The target is a DUF5666 domain-containing protein from Pseudomonas furukawaii. The surface the binder covers is a shallow patch of strands and loops. Its middle is greasy, with Leu73 and Val81 on strands and Val54 in a loop. Around these lie small residues that leave little relief: Gly72, Ser71 and Ser83 on strands, Ala53, Gly55 and Ala56 in a loop. The rim is more polar, with Asn28, the loop from Arg23 to Ser27, and the positive charges of Arg57 and Arg84.

Target sequence: MALPSLSVVIVGCHRGALDASARASPSNYEGPITEVASGAASIRVMGQPVLVAVGARVPQDLRLGESVRVSGLRNAQGTVVASRIDRAPSLAQVSAIGAIVRTGELQGLSLSKPLLPSAEVLVRGSWNGRQLTVAETRTDPGLPFAG

The binder is a 79-residue miniprotein. In the starting model its Phe13 lies over Gly72, Leu73 and Ser83, Tyr8 covers Gly72 and Leu73, and Thr24 pairs backbone to backbone with Val54. Binder Asp11 hydrogen-bonds to Ser83 and forms a salt bridge with Arg84. Binder Arg32 sits near that same Arg84, like charge facing like.

Starting binder sequence: ETFRAEIYRGDLFVLDEKGEVIFTGFLEDGFRYTKVSIDFSKKPPRLELFAENEKSRLRILAKFEKNKLEILSKEETPL

The two are predicted to dock like this:
Amino acid sequence: MALPSLSVVIVGCHRGALDASARASPSNYEGPITEVASGAASIRVMGQPVLVAVGARVPQDLRLGESVRVSGLRNAQGTVVASRIDRAPSLAQVSAIGAIVRTGELQGLSLSKPLLPSAEVLVRGSWNGRQLTVAETRTDPGLPFAG
Amino acid sequence: ETFRAEIYRGDLFVLDEKGEVIFTGFLEDGFRYTKVSIDFSKKPPRLELFAENEKSRLRILAKFEKNKLEILSKEETPL
Repeated sequence: MALPSLSVVIVGCHRGALDASARASPSNYEGPITEVASGAASIRVMGQPVLVAVGARVPQDLRLGESVRVSGLRNAQGTVVASRIDRAPSLAQVSAIGAIVRTGELQGLSLSKPLLPSAEVLVRGSWNGRQLTVAETRTDPGLPFAG
Repeated sequence: ETFRAEIYRGDLFVLDEKGEVIFTGFLEDGFRYTKVSIDFSKKPPRLELFAENEKSRLRILAKFEKNKLEILSKEETPL
């Protein structure tokens, strides 16, 4: 994956850490990278596929096991097409935003609780390598559609 | 209509007629996009983009052609 202005992305990541603190808003996913595809056009976060959009702000040298915050637009296949990926080295909890499409499953992400099908929710908790152990659920994730 | 534009979490997404993302744009220095409009009467189509950070507003005029966004002008004013 290549961004049009790599030096600008690096500056943005530095300022992104400040911005992330100021935003304090949920991302599509916050959690560990569980796969990095050859060529870096995609990754998995908590087992979930993430495509890197043309023009996206992405740190160099993302690695398995690193915690990240991913923001982007979910496509028709349910995959998040990321506009931003930020490193999150001090992430206290993992999180995901999405619809509960089947009991206990947030758009492909296995949950420790049998949450019933619903529109988009935010779940937070811990990652055990297979599923998100749910500690918190919110039904209003801060209007993720506000531009 | 051959594409549309959305702002999601402060970033620009341009989608083709199939709903696939063909371009995304972000801004540096803490700016987040707040509004987009498209003038399809121009060839190539023109975008008017608005963004803000803690200190300033931006108004950006751009054109979009061949899956690329070309900035024509930027106007920054204080909040």

Structures and outcomes alike are computed, the latter from scores of the modelled interface; nothing here has been measured. Each variant is compared with the parent, the best design so far, which at first is the starting design.

## Trial 1: E28N

The variant with E28N is predicted to bind worse than the parent. Glu28 lies in a binder loop and has no lasting contact with the target. Asn28 does graze the target's Val11 and Arg57, but so lightly that little can be gained. One possible reason for the fall is the loss of a negative charge near the positive Arg57. The parent stays as it was.

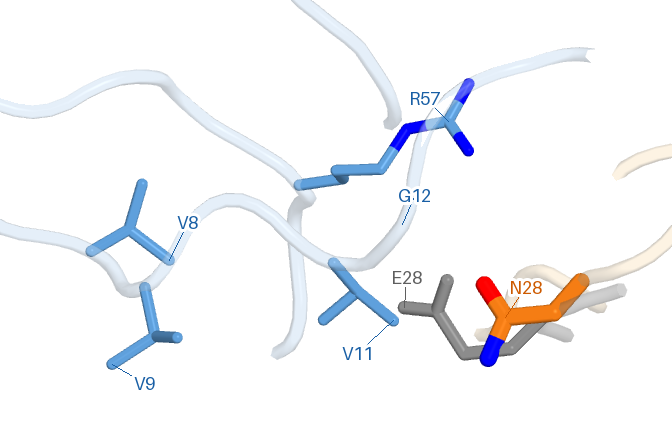
E28N with target residues Val8, Val9, Val11, Gly12 and Arg57; the old side chain is gray, the new one orange and the target blue. Each close-up shows one of several predicted models, with close polar atoms joined by dashes; only those that persist from model to model count as bonds in the text.

## Trial 2: F26Y

F26Y, a single mutation in a binder loop, raises predicted affinity. Phe26 lies against the target's Gly55, Ala56 and Arg57; Tyr26 keeps Ala56 and Arg57 but gives up Gly55. The gain therefore doesn't come from a wider contact. Tyrosine keeps the aromatic ring and adds a hydroxyl, which may suit the polar edge beside Arg57. Tyr26 is carried forward into the parent.

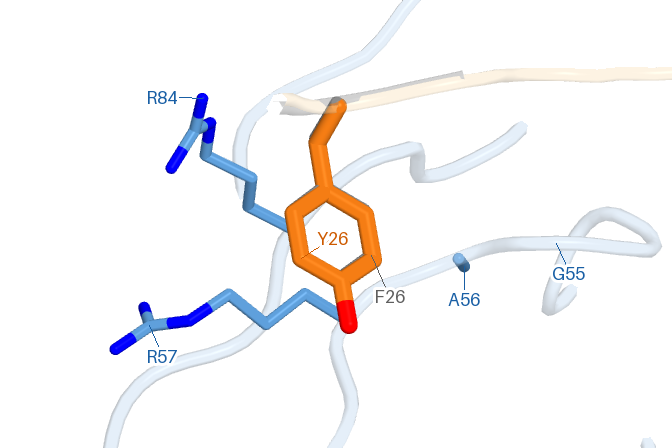
F26Y beside target residues Gly55, Ala56, Arg57 and Arg84.

## Trial 3: E28V + K55M

With E28V and K55M together, predicted affinity falls by a wide margin. Val28 makes only glancing contact with the target's Leu3 and Pro4, where Glu28 had nothing steady. Position 55, in another binder loop, is clear of the target both as lysine and as methionine. As with asparagine at position 28, a negative charge is lost, which may count against the variant, but the pair can't be separated and the contacts don't account for so large a drop. The parent keeps Glu28 and Lys55.

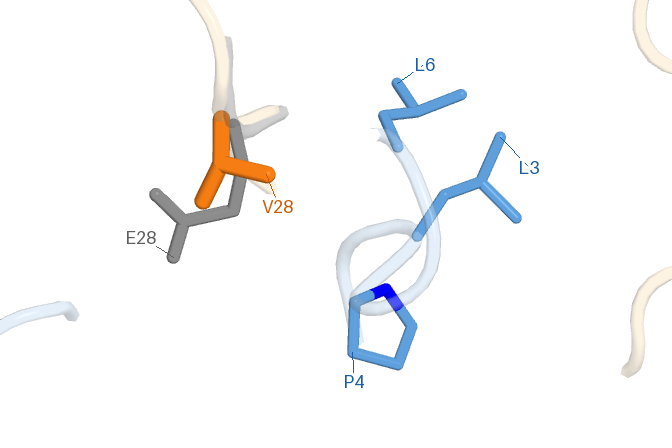
E28V near target residues Leu3, Pro4 and Leu6.

## Trial 4: F23M + T24V + R32Y

The variant carrying F23M, T24V and R32Y is predicted to bind better than the parent. On the binder's third strand, Phe23 only skims the target's Val54, while Met23 rests firmly against it. Val24 holds everything Thr24 held: Ala53, Gly55, Ala56, Ser83 and the backbone pairing with Val54. On the next strand, Arg32 leaves its place near the like-charged Arg84, and Tyr32 lightly meets Ala20. A plausible reason for the gain is a greasier strand against Val54 and its alanine neighbours, though the three mutations share the credit. All three join the parent.

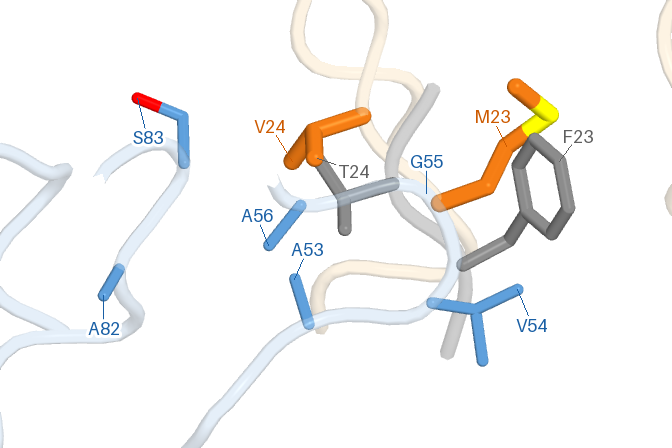
T24V and F23M against target residues Ala53, Val54, Gly55, Ala56, Ala82 and Ser83.

## Trial 5: G19D + M23S + K66N

G19D, M23S and K66N together give a variant that is predicted to bind worse. Asp19, in a binder loop, gains a contact with the target's Arg23, a sensible match of opposite charges. Ser23, however, keeps only a faint touch on Val54, where Met23 was well seated. Position 66 meets nothing before or after. Elsewhere, Tyr26 picks up Gly55, but Tyr8 loses Gly72 and Arg9 loses its hydrogen bond to the backbone of Pro26. The likeliest cost is the small, polar serine facing Val54, although no single mutation is isolated. The parent is unchanged.

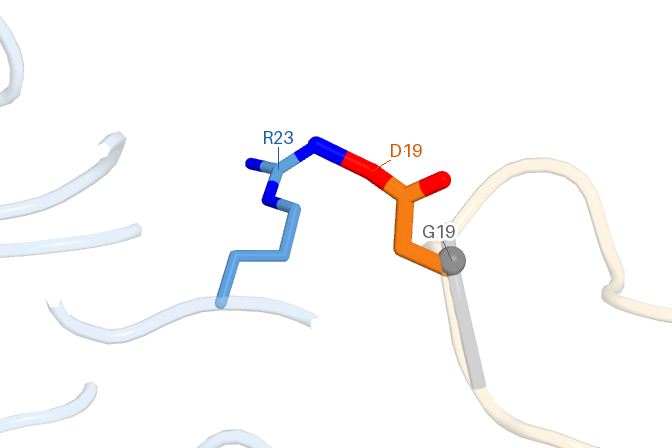
G19D next to target residue Arg23.

## Trial 6: V24T + Y26F + Y32R

V24T, Y26F and Y32R return three positions to their starting residues, and the variant is predicted to bind far worse. Thr24 keeps every contact that Val24 makes. Phe26 still lies on Arg57 but exchanges Ala56 for Arg84. Arg32 gives up Tyr32's slight contact with Ala20 and again stands close to the like-charged Arg84. Loss of the tyrosine hydroxyl at position 26 may contribute, in keeping with the earlier gain from F26Y, but the three effects can't be told apart. The parent retains Val24, Tyr26 and Tyr32.

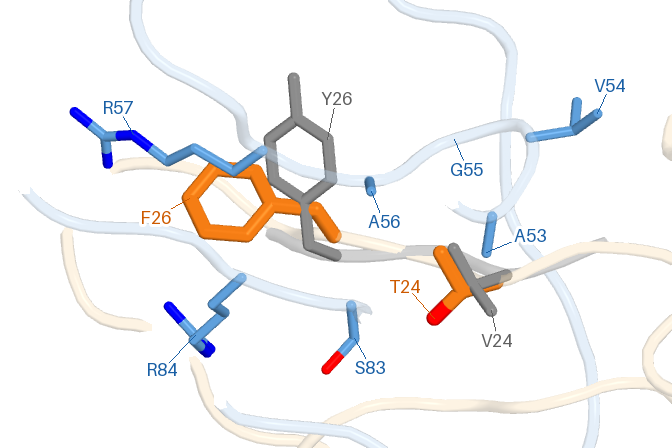
V24T and Y26F with target residues Ala53, Val54, Gly55, Ala56, Arg57, Ser83 and Arg84.

## Trial 7: E6A + E20Y + L79K

Combining E6A, E20Y and L79K lowers predicted affinity sharply. Glu6, on the binder's first strand, has a marginal contact with the target's Leu73, and Ala6 is too short to keep it. Glu20, in a loop, skirts Asn75 and Gln77; Tyr20 meets neither. Position 79, at the chain's end, is away from the target throughout. Tyr8 gains Phe145. Since the contacts lost are all slight, they don't explain the size of the fall, and the mutations can't be ranked. None is kept.

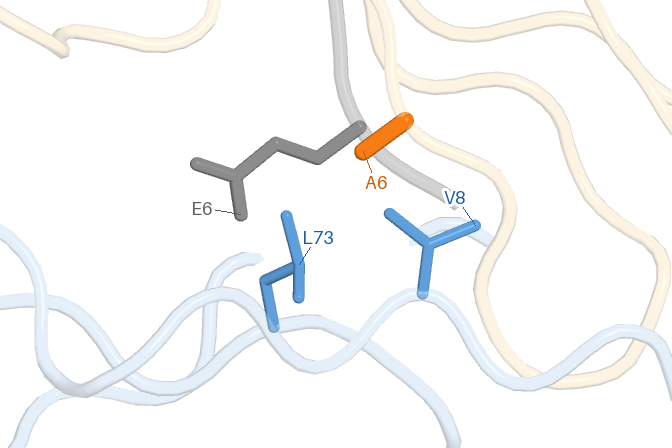
E6A near target residues Val8 and Leu73.

## Trial 8: E6R + Y8D

The paired mutations E6R and Y8D, both on the binder's first strand, raise predicted affinity. Arg6 now lies along the target's Leu73, which Glu6 hardly reached. Asp8 keeps Leu73 but loses Tyr8's contact with Gly72. The larger change is at their unmutated neighbour, Arg9: it gains hydrogen bonds to Asn28 and to the backbone of Gly72, and a contact with Ser71. Those added polar contacts are the probable source of the gain, though which mutation brings them about is unclear. The parent now carries Arg6 and Asp8.

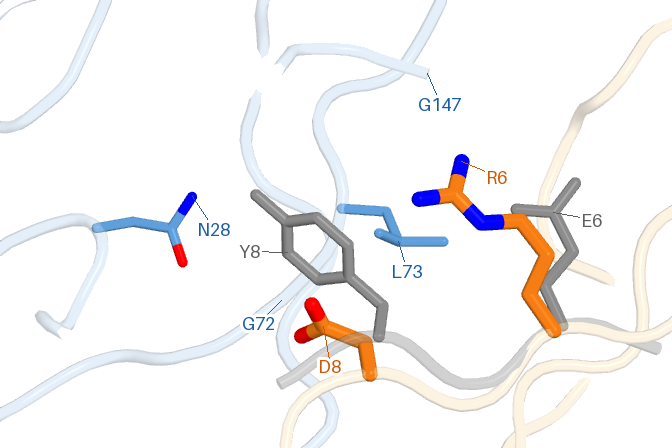
Y8D and E6R with target residues Asn28, Gly72, Leu73 and Gly147.

## Trial 9: D8R + Y32R

D8R and Y32R together produce a variant predicted to bind far worse. Arg8 stays on the target's Leu73 and adds a hydrogen bond to the backbone of Phe145. In the current parent, Tyr32 rests on the target's Arg23; Arg32 loses that and sits near Arg84, positive beside positive. Asp11 gains a contact with Arg84, while Arg9 loses Ser71. The disturbance at Arg9 may matter most, but the shares of the two mutations remain unknown. The parent keeps Asp8 and Tyr32.

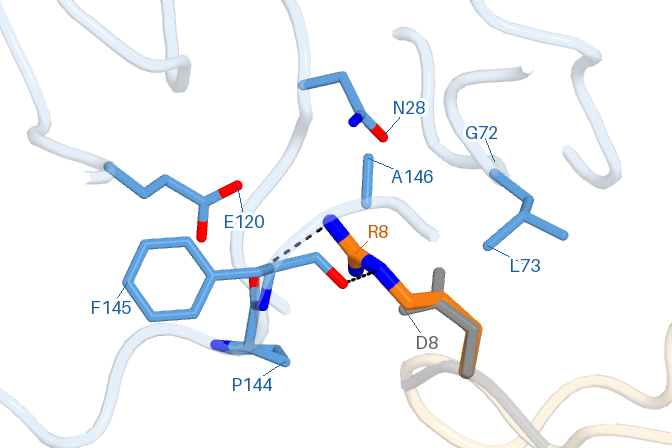
D8R around target residues Asn28, Gly72, Leu73, Glu120, Pro144, Phe145 and Ala146.

## Trial 10: R6I + F13M

For R6I plus F13M, the prediction is a large loss of affinity. Ile6 still covers the target's Leu73, as Arg6 does. Met13, on the binder's second strand, keeps Leu73 and Ser83 but loses Gly72. Asp11 gains a salt bridge with Arg57, which evidently doesn't make up the difference. The loss of Phe13's flat aromatic ring over this shallow patch is a reasonable suspect, although R6I may share the blame. The parent is not altered.

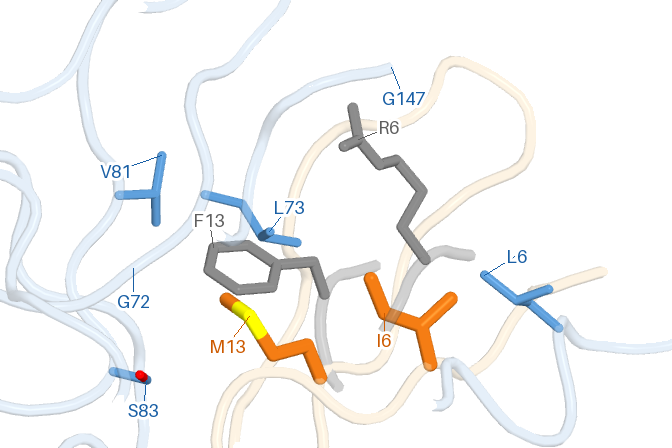
F13M and R6I over target residues Leu6, Gly72, Leu73, Val81, Ser83 and Gly147.

## Trial 11: R9F + F13L

R9F and F13L in one variant bring predicted affinity far down, and the binder settles in a different pose. Arg9 touches the target's Ser25 and Ser71 and hydrogen-bonds to Asn28 and to the backbones of Pro26 and Gly72. Phe9 retains only a contact with Pro26. Leu13 is left with Leu73 alone, without Gly72 or Ser83. Phenylalanine's side chain can't hydrogen-bond as arginine's does, which probably accounts for part of the loss; F13L may add to it. Neither mutation is carried forward.

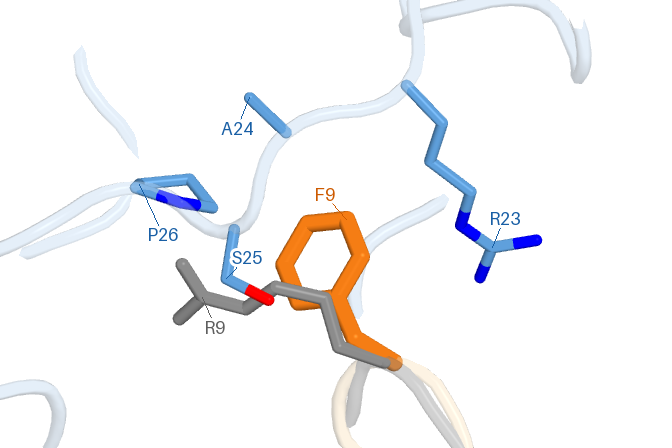
R9F at target residues Arg23, Ala24, Ser25 and Pro26.

## Trial 12: Y26I + F31W

The variant with Y26I and F31W is predicted to bind much worse than the parent. Ile26 actually touches more of the target than Tyr26, adding Ser83 and Arg84 to Ala56 and Arg57. Trp31 just grazes Arg23, and the hydrogen bond from Phe31's backbone to that residue is gone. Arg6 also loses Leu73, and Val24 loses Ala56. Isoleucine has neither the ring nor the hydroxyl of tyrosine, which may outweigh its extra contacts, but F31W can't be cleared. Tyr26 and Phe31 remain in the parent.

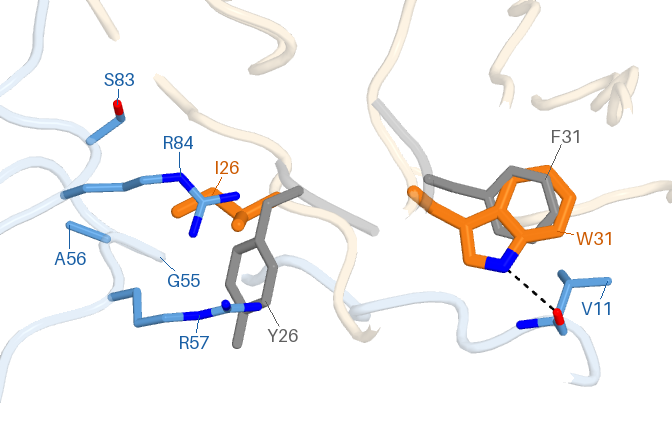
Y26I and F31W with target residues Val11, Gly55, Ala56, Arg57, Ser83 and Arg84.

## Trial 13: L79A

L79A, made alone, leaves predicted affinity essentially unchanged. Position 79 is the last residue of the binder and has no steady contact with the target as leucine or as alanine. Trimming a side chain that meets nothing would be expected to cost little. The parent keeps Leu79.

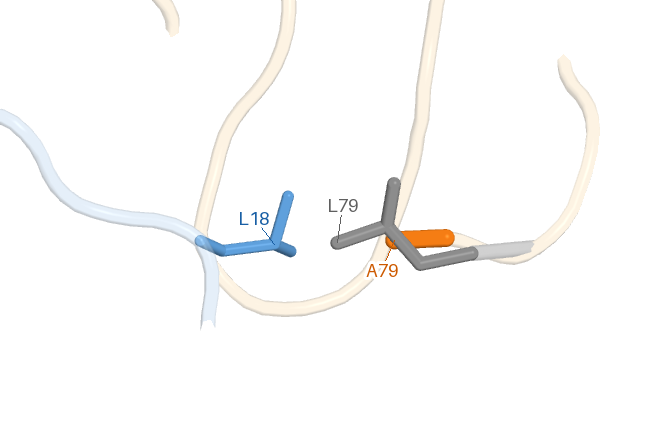
L79A, with target residue Leu18 the nearest drawn.

## Trial 14: F31L + Y32R + E52R

F31L, Y32R and E52R together make no real difference to the prediction. Several contacts do go: the hydrogen bond from the backbone of residue 31 to the target's Arg23, Tyr32's contact with that same arginine, and Glu52's faint touch on Gly12. Arg32 is once more close to Arg84. Either these contacts carry little weight or the three mutations offset one another; the variant can't say which. With no gain, the parent stands.

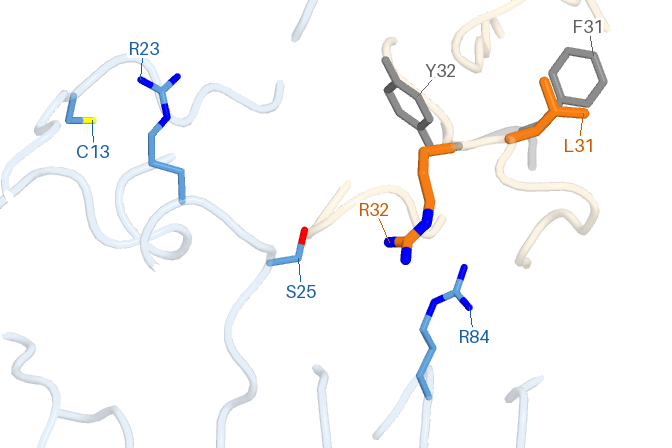
Y32R and F31L near target residues Cys13, Arg23, Ser25 and Arg84.

## Trial 15: D8N + D11E + G25V

D8N, D11E and G25V combined are predicted to weaken binding greatly. Asn8 keeps the target's Leu73 and adds a hydrogen bond to the backbone of Gly72. Glu11 still hydrogen-bonds to Ser83 but no longer rests against it. Val25 has no target contact, nor did Gly25. Nearby, Arg9 loses Ser71, and Val24 loses Ala53 and Gly55. Glu11 and Val25 are both bulkier than the residues they replace and may unsettle their neighbours, but the mutations aren't separated. None enters the parent.

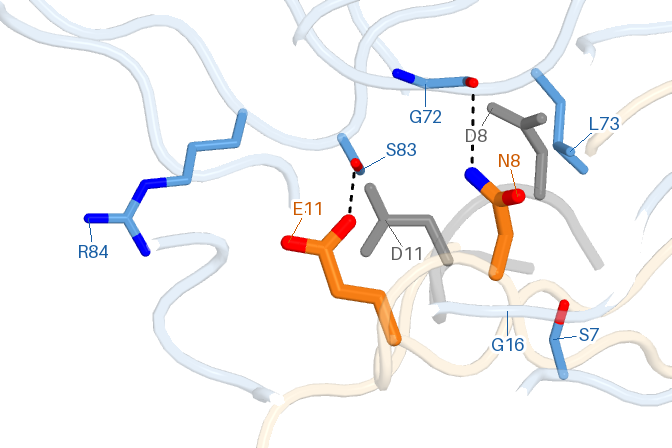
D8N and D11E with target residues Ser7, Gly16, Gly72, Leu73, Ser83 and Arg84.

## Trial 16: R6A + D11Q + F13L

R6A, D11Q and F13L together send predicted affinity far down, and the model no longer places the binder reliably. New contacts therefore can't be read. In the parent, Arg6 lies on the target's Leu73, Asp11 hydrogen-bonds to Ser83, and Phe13 spans Gly72, Leu73 and Ser83. All three anchors are altered at once, two of them to smaller side chains, so a weakened hold is unsurprising, but its main cause is hidden. The parent is retained.

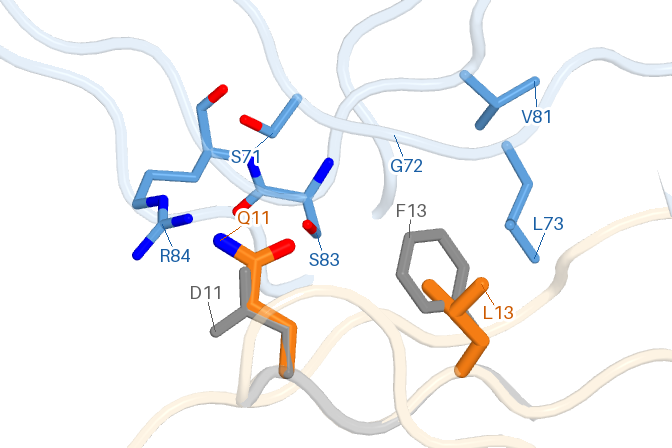
F13L and D11Q over target residues Ser71, Gly72, Leu73, Val81, Ser83 and Arg84.

## Trial 17: R9F

R9F on its own is predicted to bind far worse than the parent. Phe9 lies against the target's Ser25 and Pro26, but the contact with Ser71 and the hydrogen bonds to Asn28 and to the backbones of Pro26 and Gly72 all disappear. A greasy ring probably can't repay that lost polar network. Here the effect belongs to position 9 alone. Arg9 stays.

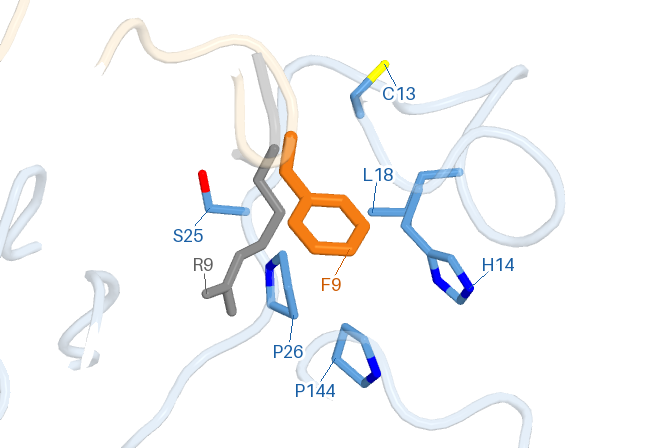
R9F with target residues Cys13, His14, Leu18, Ser25, Pro26 and Pro144.

## The best design

The best design is the parent that emerged from E6R + Y8D. Relative to the start it carries E6R, Y8D, F23M, T24V, F26Y and R32Y, and it is predicted to bind far better.

Final binder sequence: ETFRARIDRGDLFVLDEKGEVIMVGYLEDGFYYTKVSIDFSKKPPRLELFAENEKSRLRILAKFEKNKLEILSKEETPL

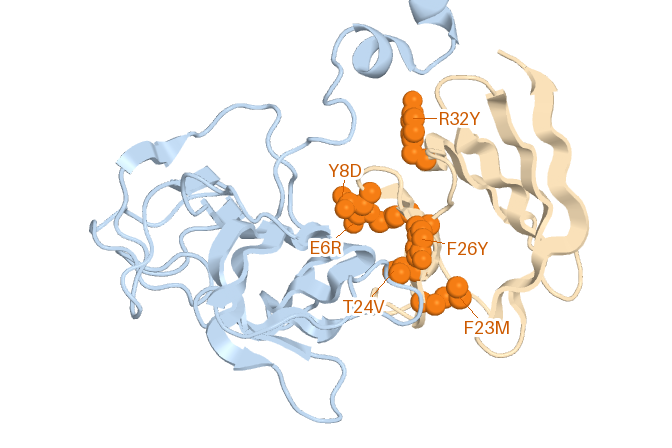
The whole final complex, target pale blue and binder pale orange, with the side chains that differ from the start as orange spheres.

## What this target wants from a binder

The predictions favor an arginine at binder position 9, able to hydrogen-bond among Asn28, Pro26 and Gly72; this is the clearest lesson, because R9F fails alone. They also favor tyrosine at 26, beside Ala56 and Arg57. F26Y helps by itself, while the later changes to phenylalanine and isoleucine fare badly in company.

Over the greasy centre, Phe13 looks worth keeping: every variant with methionine or leucine there falls sharply, though always alongside other mutations. Asp11, bonded to Ser83, deserves the same caution. Methionine at 23 and valine at 24 suit Val54 and the small residues around it, with the credit shared. Arg6 and Asp8 are favored as a pair, both against Leu73.

Glu28 is better left alone, even without a steady contact, since asparagine there lowers the prediction unaided. Position 79 tolerates alanine. Tyr32 is less certain: arginine there accompanies both large losses and no change, so its nearness to Arg84 isn't decisive. Above all, a wider contact is no guarantee of a better prediction, as Ile26 shows; what to avoid is trading Arg9's polar reach or the aromatic rings at 13 and 26 for plain greasy bulk.